Changes to a minibinder against a Sphingobium DUF2218 protein

The target was a DUF2218 domain-containing protein from an unclassified Sphingobium.

Target sequence: MAESHVTIATTNSRRYQSQLCKHWGHKLNVEEHETHAIVKLPQALLTMHADDDALNVHLRADEAEGLEAMKHVVTSHLDRFAFREAPFDYLWNDA

Starting binder sequence: GSKKAKVEVEPFKKDGKLGFEVEVEQEGMKKVKEEVIVEDSPYVKHDGEFVIGVEIELEDDYAEVAVLIFEEDEEKSTVVEVKIPKEELLKVLQ

Backbone model:
């Protein structure tokens, strides 16, 4: 079991969460709740919490290889939607 | 080479709500036409391998419509921003 999280400083956190959910909702299971969203990525479970000043991202995977692959998937998509302020400096904190 | 995209934006009104009809043309992609209501922004649509995102911001004198185009398996994306003068918005809101 492997986990990691990162906090992305942005005032556009809710917009980015919405865009990622709308994007992945096309083919993946996406659950949107009042305070967070959950996405079942191919190799990890993604949880997002949007605050006024930050987007909080958590990944949980069965394998470390899958965790690393899904980090790249998340950051590459976020950078594309956040074209006005990307790239972000992703300082992942592994568990 | 860089990809060039042509984006055309026309305001419209549907059920009392302001929206924008967005037409997107890009080399290697079929022409895409989307109707996006302001309250539904940001909007994300899939057309084959392409992802089209539409963001709408209403300013005092214009609306800004940003169109993001990318392919799932490619790292590059295209962004085109179109400003629609307030006068054009008022024509459809009458």
């Amino acid at each position: 079991m492997a986990e990691s999280h990162v906090t992305i400083a942005t005032t556009n956190s809710r917009r980015y969460q919405s865009q990622l959910c709308k994007h992945w909702g096309h083919k993946l299971n996406v659950e949107e709740h009042e305070t967070h969203a959950i996405v079942k990525l191919p190799q990890a479970l993604l949880t997002m919490h949007a605050d006024d000043d930050a987007l909080n991202v958590h990944l949980r995977a069965d394998e470390a290889e899958g965790l690393e692959a899904m980090k790249h998937v998340v950051t590459s998509h976020l950078d594309r939607f956040a074209f006005r302020e990307a790239p972000f400096d992703y300082l992942w904190n592994d568990a | 080479g860089s990809k060039k995209a042509k984006v055309e934006v026309e305001p419209f009104k549907k059920d009392g709500k302001l929206g924008f009809e967005v037409e997107v043309e890009q080399e290697g992609m079929k022409k895409v036409k989307e109707e996006v209501i302001v309250e539904d922004s940001p909007y994300v649509k899939h057309d084959g391998e392409f992802v089209i995102g539409v963001e709408i911001e209403l300013e005092d004198d214009y609306a800004e419509v940003a169109v993001l185009i990318f392919e799932e398996d490619e790292e590059k994306s295209t962004v085109v921003e179109v400003k629609i003068p307030k006068e054009e918005l008022l024509k459809v809101l009458q």

None of these binders was made or tested, so every structure and outcome here is a prediction.

The first design changed F70->L and E74->D in the binder, and it was predicted to lose a great deal of affinity relative to the parent sequence, here the starting binder. F70, on strand 6, had nestled among the target's H23, H77, R80 and F81, while the loop residue E74 made a backbone hydrogen bond to R80. The variant could not be placed reliably on the target. Leucine may have been a poor substitute for a broad aromatic ring, but the pairing left the blame unassigned.

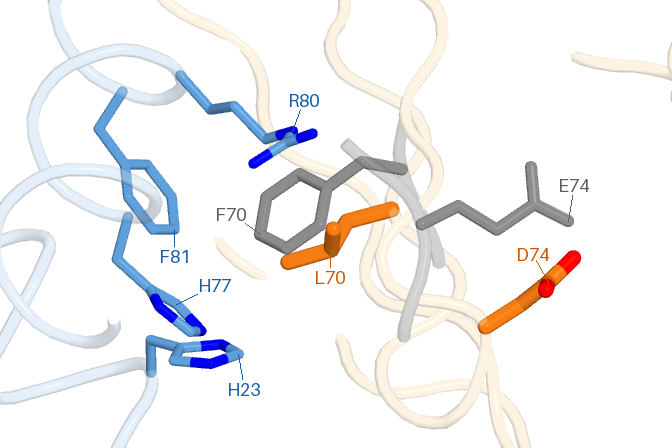
F70->L and E74->D near target H23, H77, R80 and F81, with old side chains in gray, new ones in orange and target residues in blue. Throughout, dashed lines are the polar contacts of just the one model drawn; the text goes by what most predictions agree on, which may be fewer bonds.

Next came F70->E alone, and the computed verdict was strongly detrimental. The ring's contacts gave way to an uncertain binding mode. An acid might seem a natural partner for the target's R80, but this patch of histidine, arginine and phenylalanine apparently needed a flat, nonpolar surface to lie against.

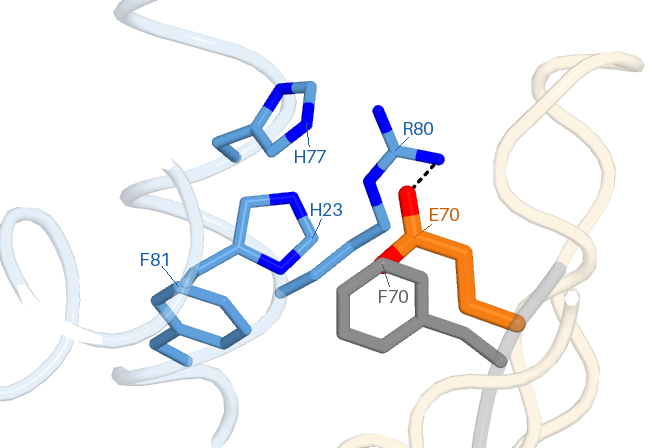
F70->E with target H23, H77, R80 and F81.

The changes H46->Y and S77->Y were predicted to be highly unfavorable. The binder's H46, on strand 4, had rested against target H23 and H26 and hydrogen-bonded to H23, including its backbone. S77, in a binder loop, had leaned on target R80. With the tyrosines in place, no convincing complex emerged. Either larger side chain could have crowded the interface, and tyrosine cannot reproduce the hydrogen-bonding geometry of histidine.

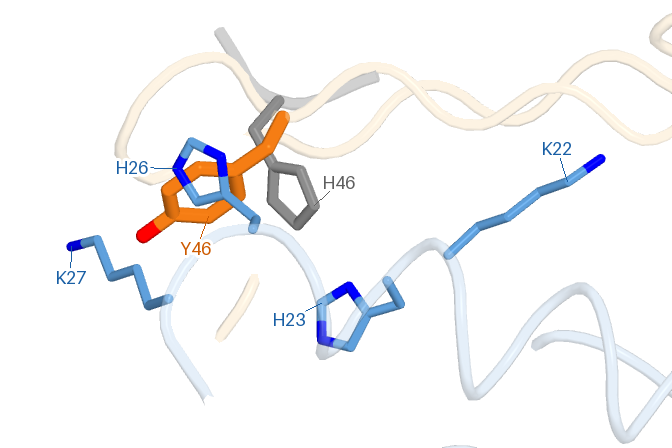
H46->Y laid onto the parent's pose, with target K22, H23, H26 and K27.

Once E75->D was made, the binder was expected to grip the target more loosely than the parent sequence did. This loop glutamate had only grazed the target's H72 and R80, and the aspartate kept no lasting contact. The extra reach of glutamate may have held its charge nearer the arginine, though such faint contacts made for a thin explanation.

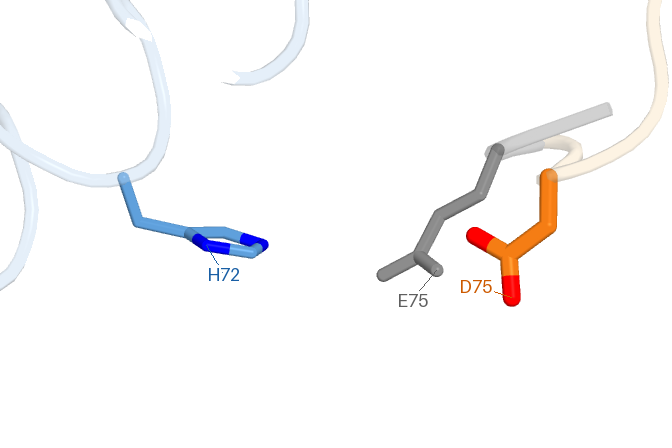
E75->D with target H72.

Set against the parent sequence, S77->A came out worse in the prediction. The binder's serine had touched target R80, and alanine no longer did so steadily. Binder L68 picked up a contact with target F83, which evidently did not compensate. The serine hydroxyl may have helped this loop settle beside the arginine.

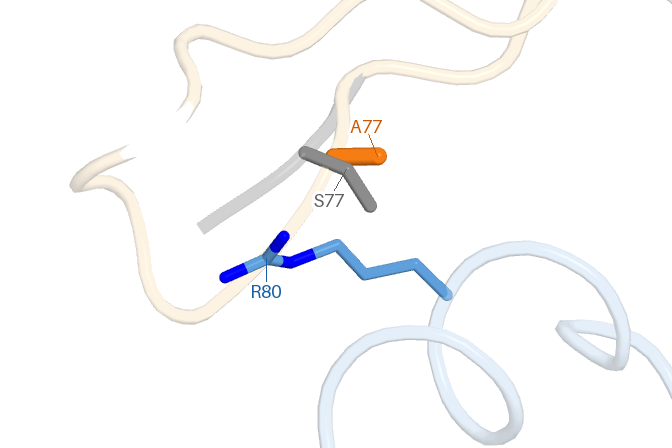
S77->A with target R80.

The S77->Q variant was predicted to lose affinity as well. Glutamine lay against target R80 just as serine had, so the contacts did not explain the loss. Taken with alanine, and more tentatively with the paired tyrosine, it suggested that this position suited something both small and polar.

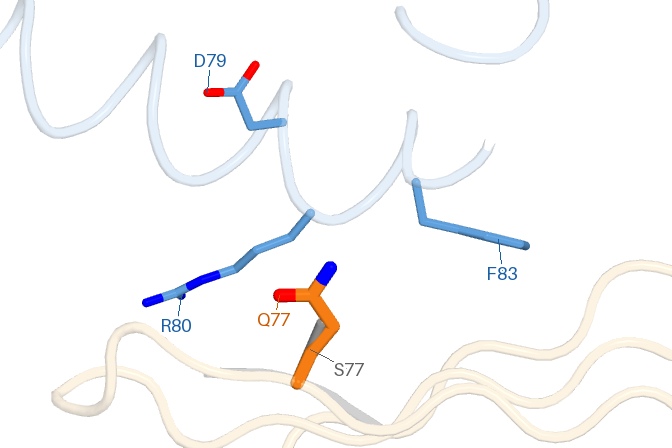
S77->Q with target D79, R80 and F83.

For V44->W with E55->Y, the modelled effect was severely detrimental. The binder's V44, on strand 4, had sat against target K22 and H23. Its E55, on strand 5, had lain along target R15, formed salt bridges with R15 and R84, and hydrogen-bonded to Q19. The variant had no dependable bound arrangement. Tyrosine removed a charge from between the arginines and tryptophan added considerable bulk, and either could have done the damage.

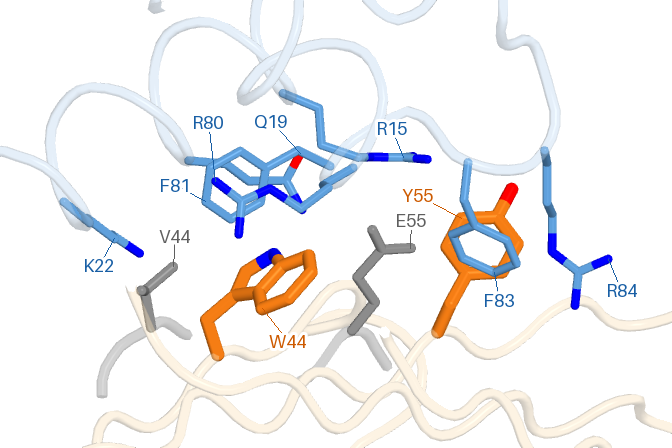
E55->Y and V44->W with target R15, Q19, K22, R80, F81, F83 and R84.

The change E57->D was predicted to be favorable, and this design became the parent sequence. On binder strand 5, the glutamate had formed a salt bridge with target R15. Aspartate kept that bridge and engaged target R84 too. The charge was the same and the side chain one methylene shorter, so the benefit probably came from where the carboxylate sat relative to the arginines.

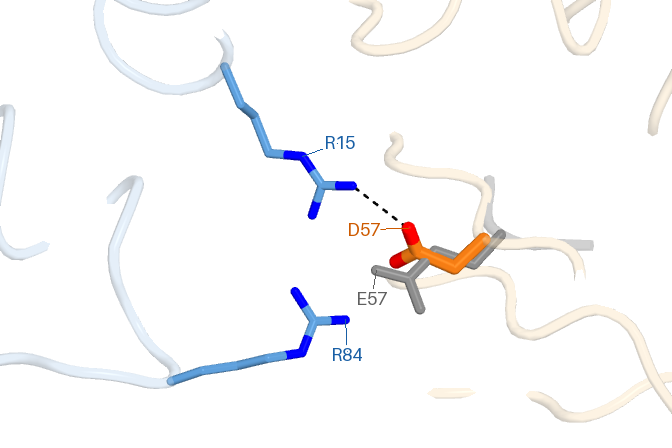
E57->D with target R15 and R84.

With P42->I and E81->A added, the binder was expected to hold the target far more loosely than the new parent sequence. The loop residue P42 had touched target Q19 and made a backbone hydrogen bond to K22. Isoleucine spread across target R15, S18, Q19 and K22 but lost that bond. On binder strand 7, alanine gave up the salt bridge from E81 to target R84 and made no steady contact in return.

Elsewhere, binder V44 and A66 gained packing against target F81 and F83 respectively, and binder E64 bridged to target R84, while binder E71 lost its backbone hydrogen bond to target R80. The new contacts apparently could not pay for the polar ones that went, although neither change was tried alone.

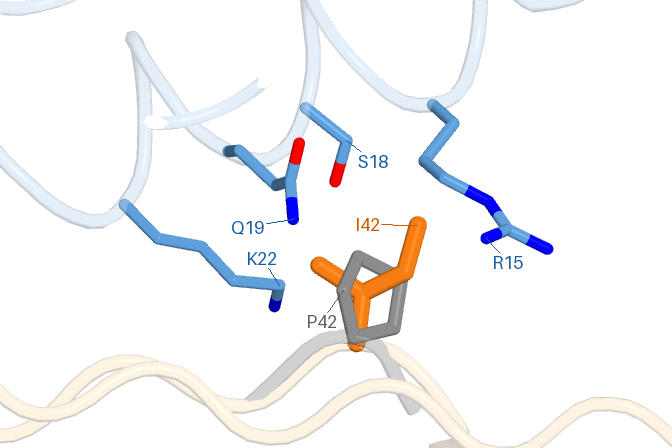
P42->I with target R15, S18, Q19 and K22.

The pair P42->G and A66->G was computed to be worse than the parent sequence. Glycine at binder position 42 kept the backbone hydrogen bond to target K22 but lost proline's contact with Q19. Position 66, on strand 6, only brushed target F83 and R84 before and after. Binder V44 gained contacts with target Q19 and F81, and binder L68 with target R80, but the backbone bond from binder E71 to R80 disappeared again. Glycine makes a chain more flexible, which may have loosened the loop, the strand or both.

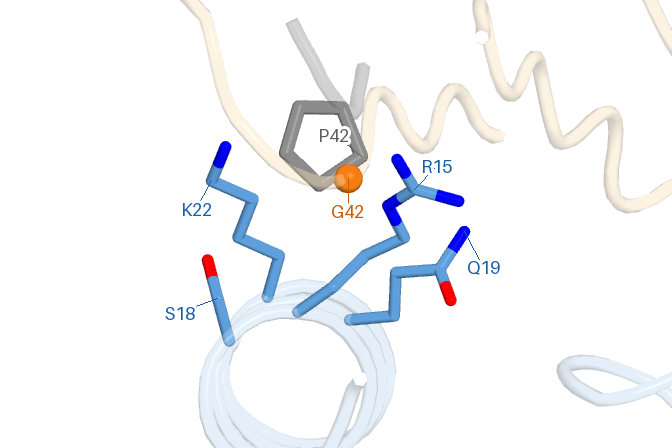
P42->G with target R15, S18, Q19 and K22.

The design with S41->T and G53->V was predicted to suffer a large loss of affinity. Loop position 41 of the binder skimmed target K22 either way. G53, on strand 5, had made no stable contact, whereas valine reached target F81. Meanwhile, binder E55 lost the packing against target F83 that it had in the parent, and binder E71 lost its backbone bond to target R80. Valine may have acted as a wedge where the target needed room, though a cost from threonine could not be excluded.

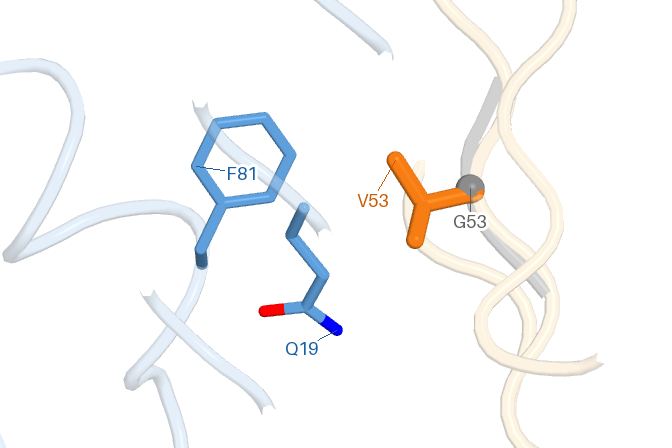
G53->V with target Q19 and F81.

On L68->W, the computed verdict was heavily detrimental. The leucine, on binder strand 6, had fitted against target F81, and with tryptophan the binder found no well-defined position. Both side chains are hydrophobic, so the likely trouble was size and shape, with a large, rigid indole in a space suited to leucine.

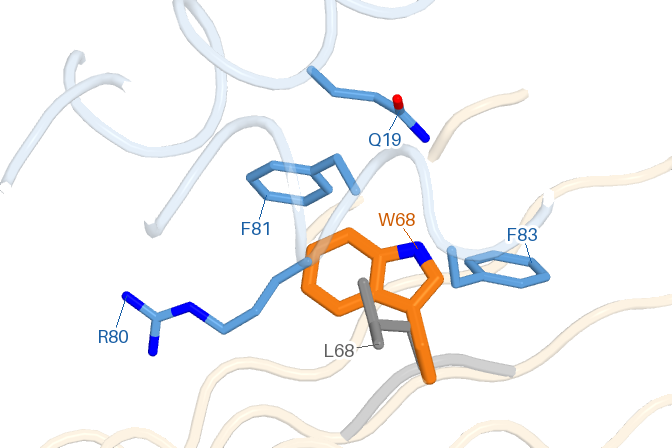
L68->W laid onto the parent's pose, with target Q19, R80, F81 and F83.

On its own, A66->G was predicted to be very unfavorable. The binder's alanine had lightly touched target F83 and R84, and glycine kept only the faint contact with R84, while binder L68 gained packing against F83. Such small shifts hardly explained so large a loss, and glycine's poor ability to support a strand may have mattered more. The same change had cost less alongside P42->G, a warning that effects need not add up.

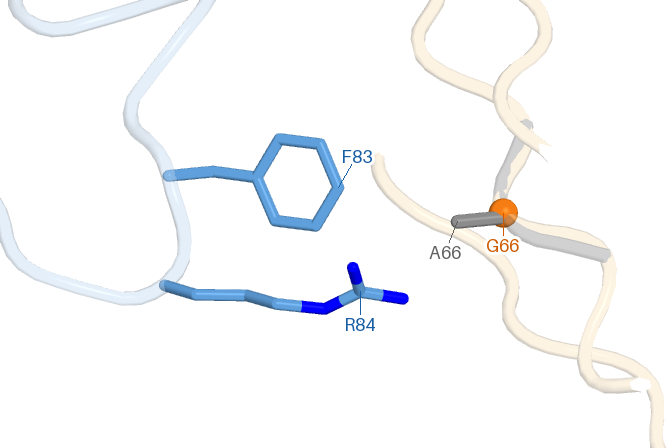
A66->G with target F83 and R84.

After E74->K and E81->R, the modelled grip was far weaker than that of the parent sequence. Binder E74 had made a backbone hydrogen bond to target R80, and binder E81 a salt bridge with target R84. No trustworthy complex was found for the variant. Both changes put positive charge near target arginines, so repulsion was a plausible cause, with each one's share unknown.

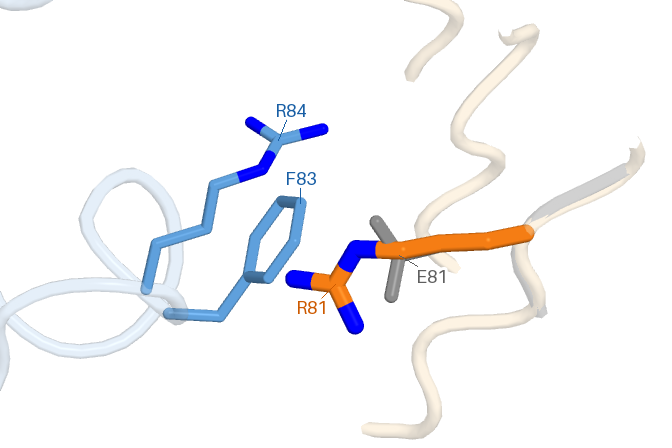
E81->R laid onto the parent's pose, with target F83 and R84.

Compared with the parent sequence, P42->S with L68->E was predicted to be much worse. Binder P42 had met target Q19 and K22, and binder L68 had covered target F81, but the variant's placement was too uncertain to assign contacts. Burying a carboxylate against phenylalanine is usually costly, and serine may also have slackened the loop. Together with the tryptophan result, this was consistent with position 68 needing a nonpolar side chain of moderate size.

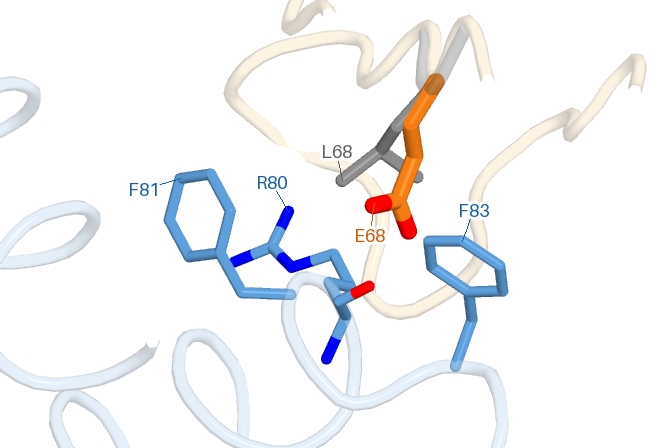
L68->E laid onto the parent's pose, with target R80, F81 and F83.

The design with Y43->V and E64->D was predicted to gain affinity, and both changes were kept. On binder strand 4, Y43 had made no steady contact, and valine just grazed target K22. On strand 6, E64 had scarcely reached target R84, whereas aspartate formed a salt bridge with it. Binder V44 also gained packing against target Q19 and F81, and binder A66 against target F83. The new bridge may have helped, as may valine's preference for strands, but the two were not separated.

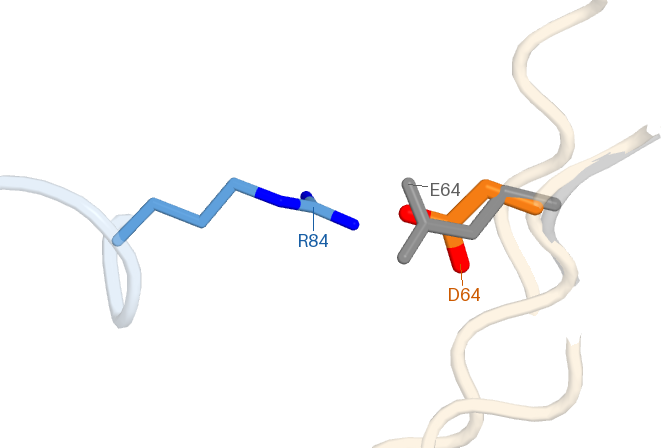
E64->D with target R84.

That design, carrying Y43->V, E57->D and E64->D, was the best overall, and it was predicted to bind far better than the starting binder, with a confidently modelled interface.

Final binder sequence: GSKKAKVEVEPFKKDGKLGFEVEVEQEGMKKVKEEVIVEDSPVVKHDGEFVIGVEIDLEDDYADVAVLIFEEDEEKSTVVEVKIPKEELLKVLQ

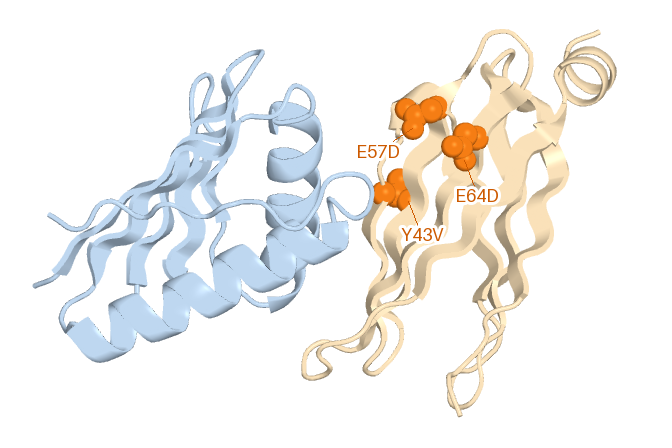
The whole final complex, with the target in pale blue, the binder in pale orange and the side chains that differ from the start as orange spheres.

So what did this target want from a binder? The predictions favored acidic side chains around its R15 and R84. In the final complex, binder E55 bridged to both, D57 to R15 alone, and D64 and E81 to R84. Length had to be judged site by site, since aspartate was preferred at binder position 57 and was part of an improvement at 64, but did worse than glutamate at 75.

Beside those charges, the predictions favored closely fitted packing on the target's histidines and phenylalanines. That meant an aromatic ring at binder position 70, a medium-sized hydrophobe at 68, and compact nonpolar residues at V44, V51, A66 and V79. The preferred binder also kept H46 and E72 for hydrogen bonds to target histidines, a small polar S77 beside target R80, and backbone hydrogen bonds from its P42 to target K22 and from its E71 and E74 to target R80.

The predictions argued against an acid at binder position 70, tryptophan at 68 and glycine at 66. With less certainty, because the changes came in pairs, they also disfavored replacing the binder's P42, adding bulk at 44, 46 or 53, putting a charge at 68, and removing or reversing the acids near the target's arginines. New contacts alone were no sign of progress, as several designs gained them and were still predicted to bind more weakly.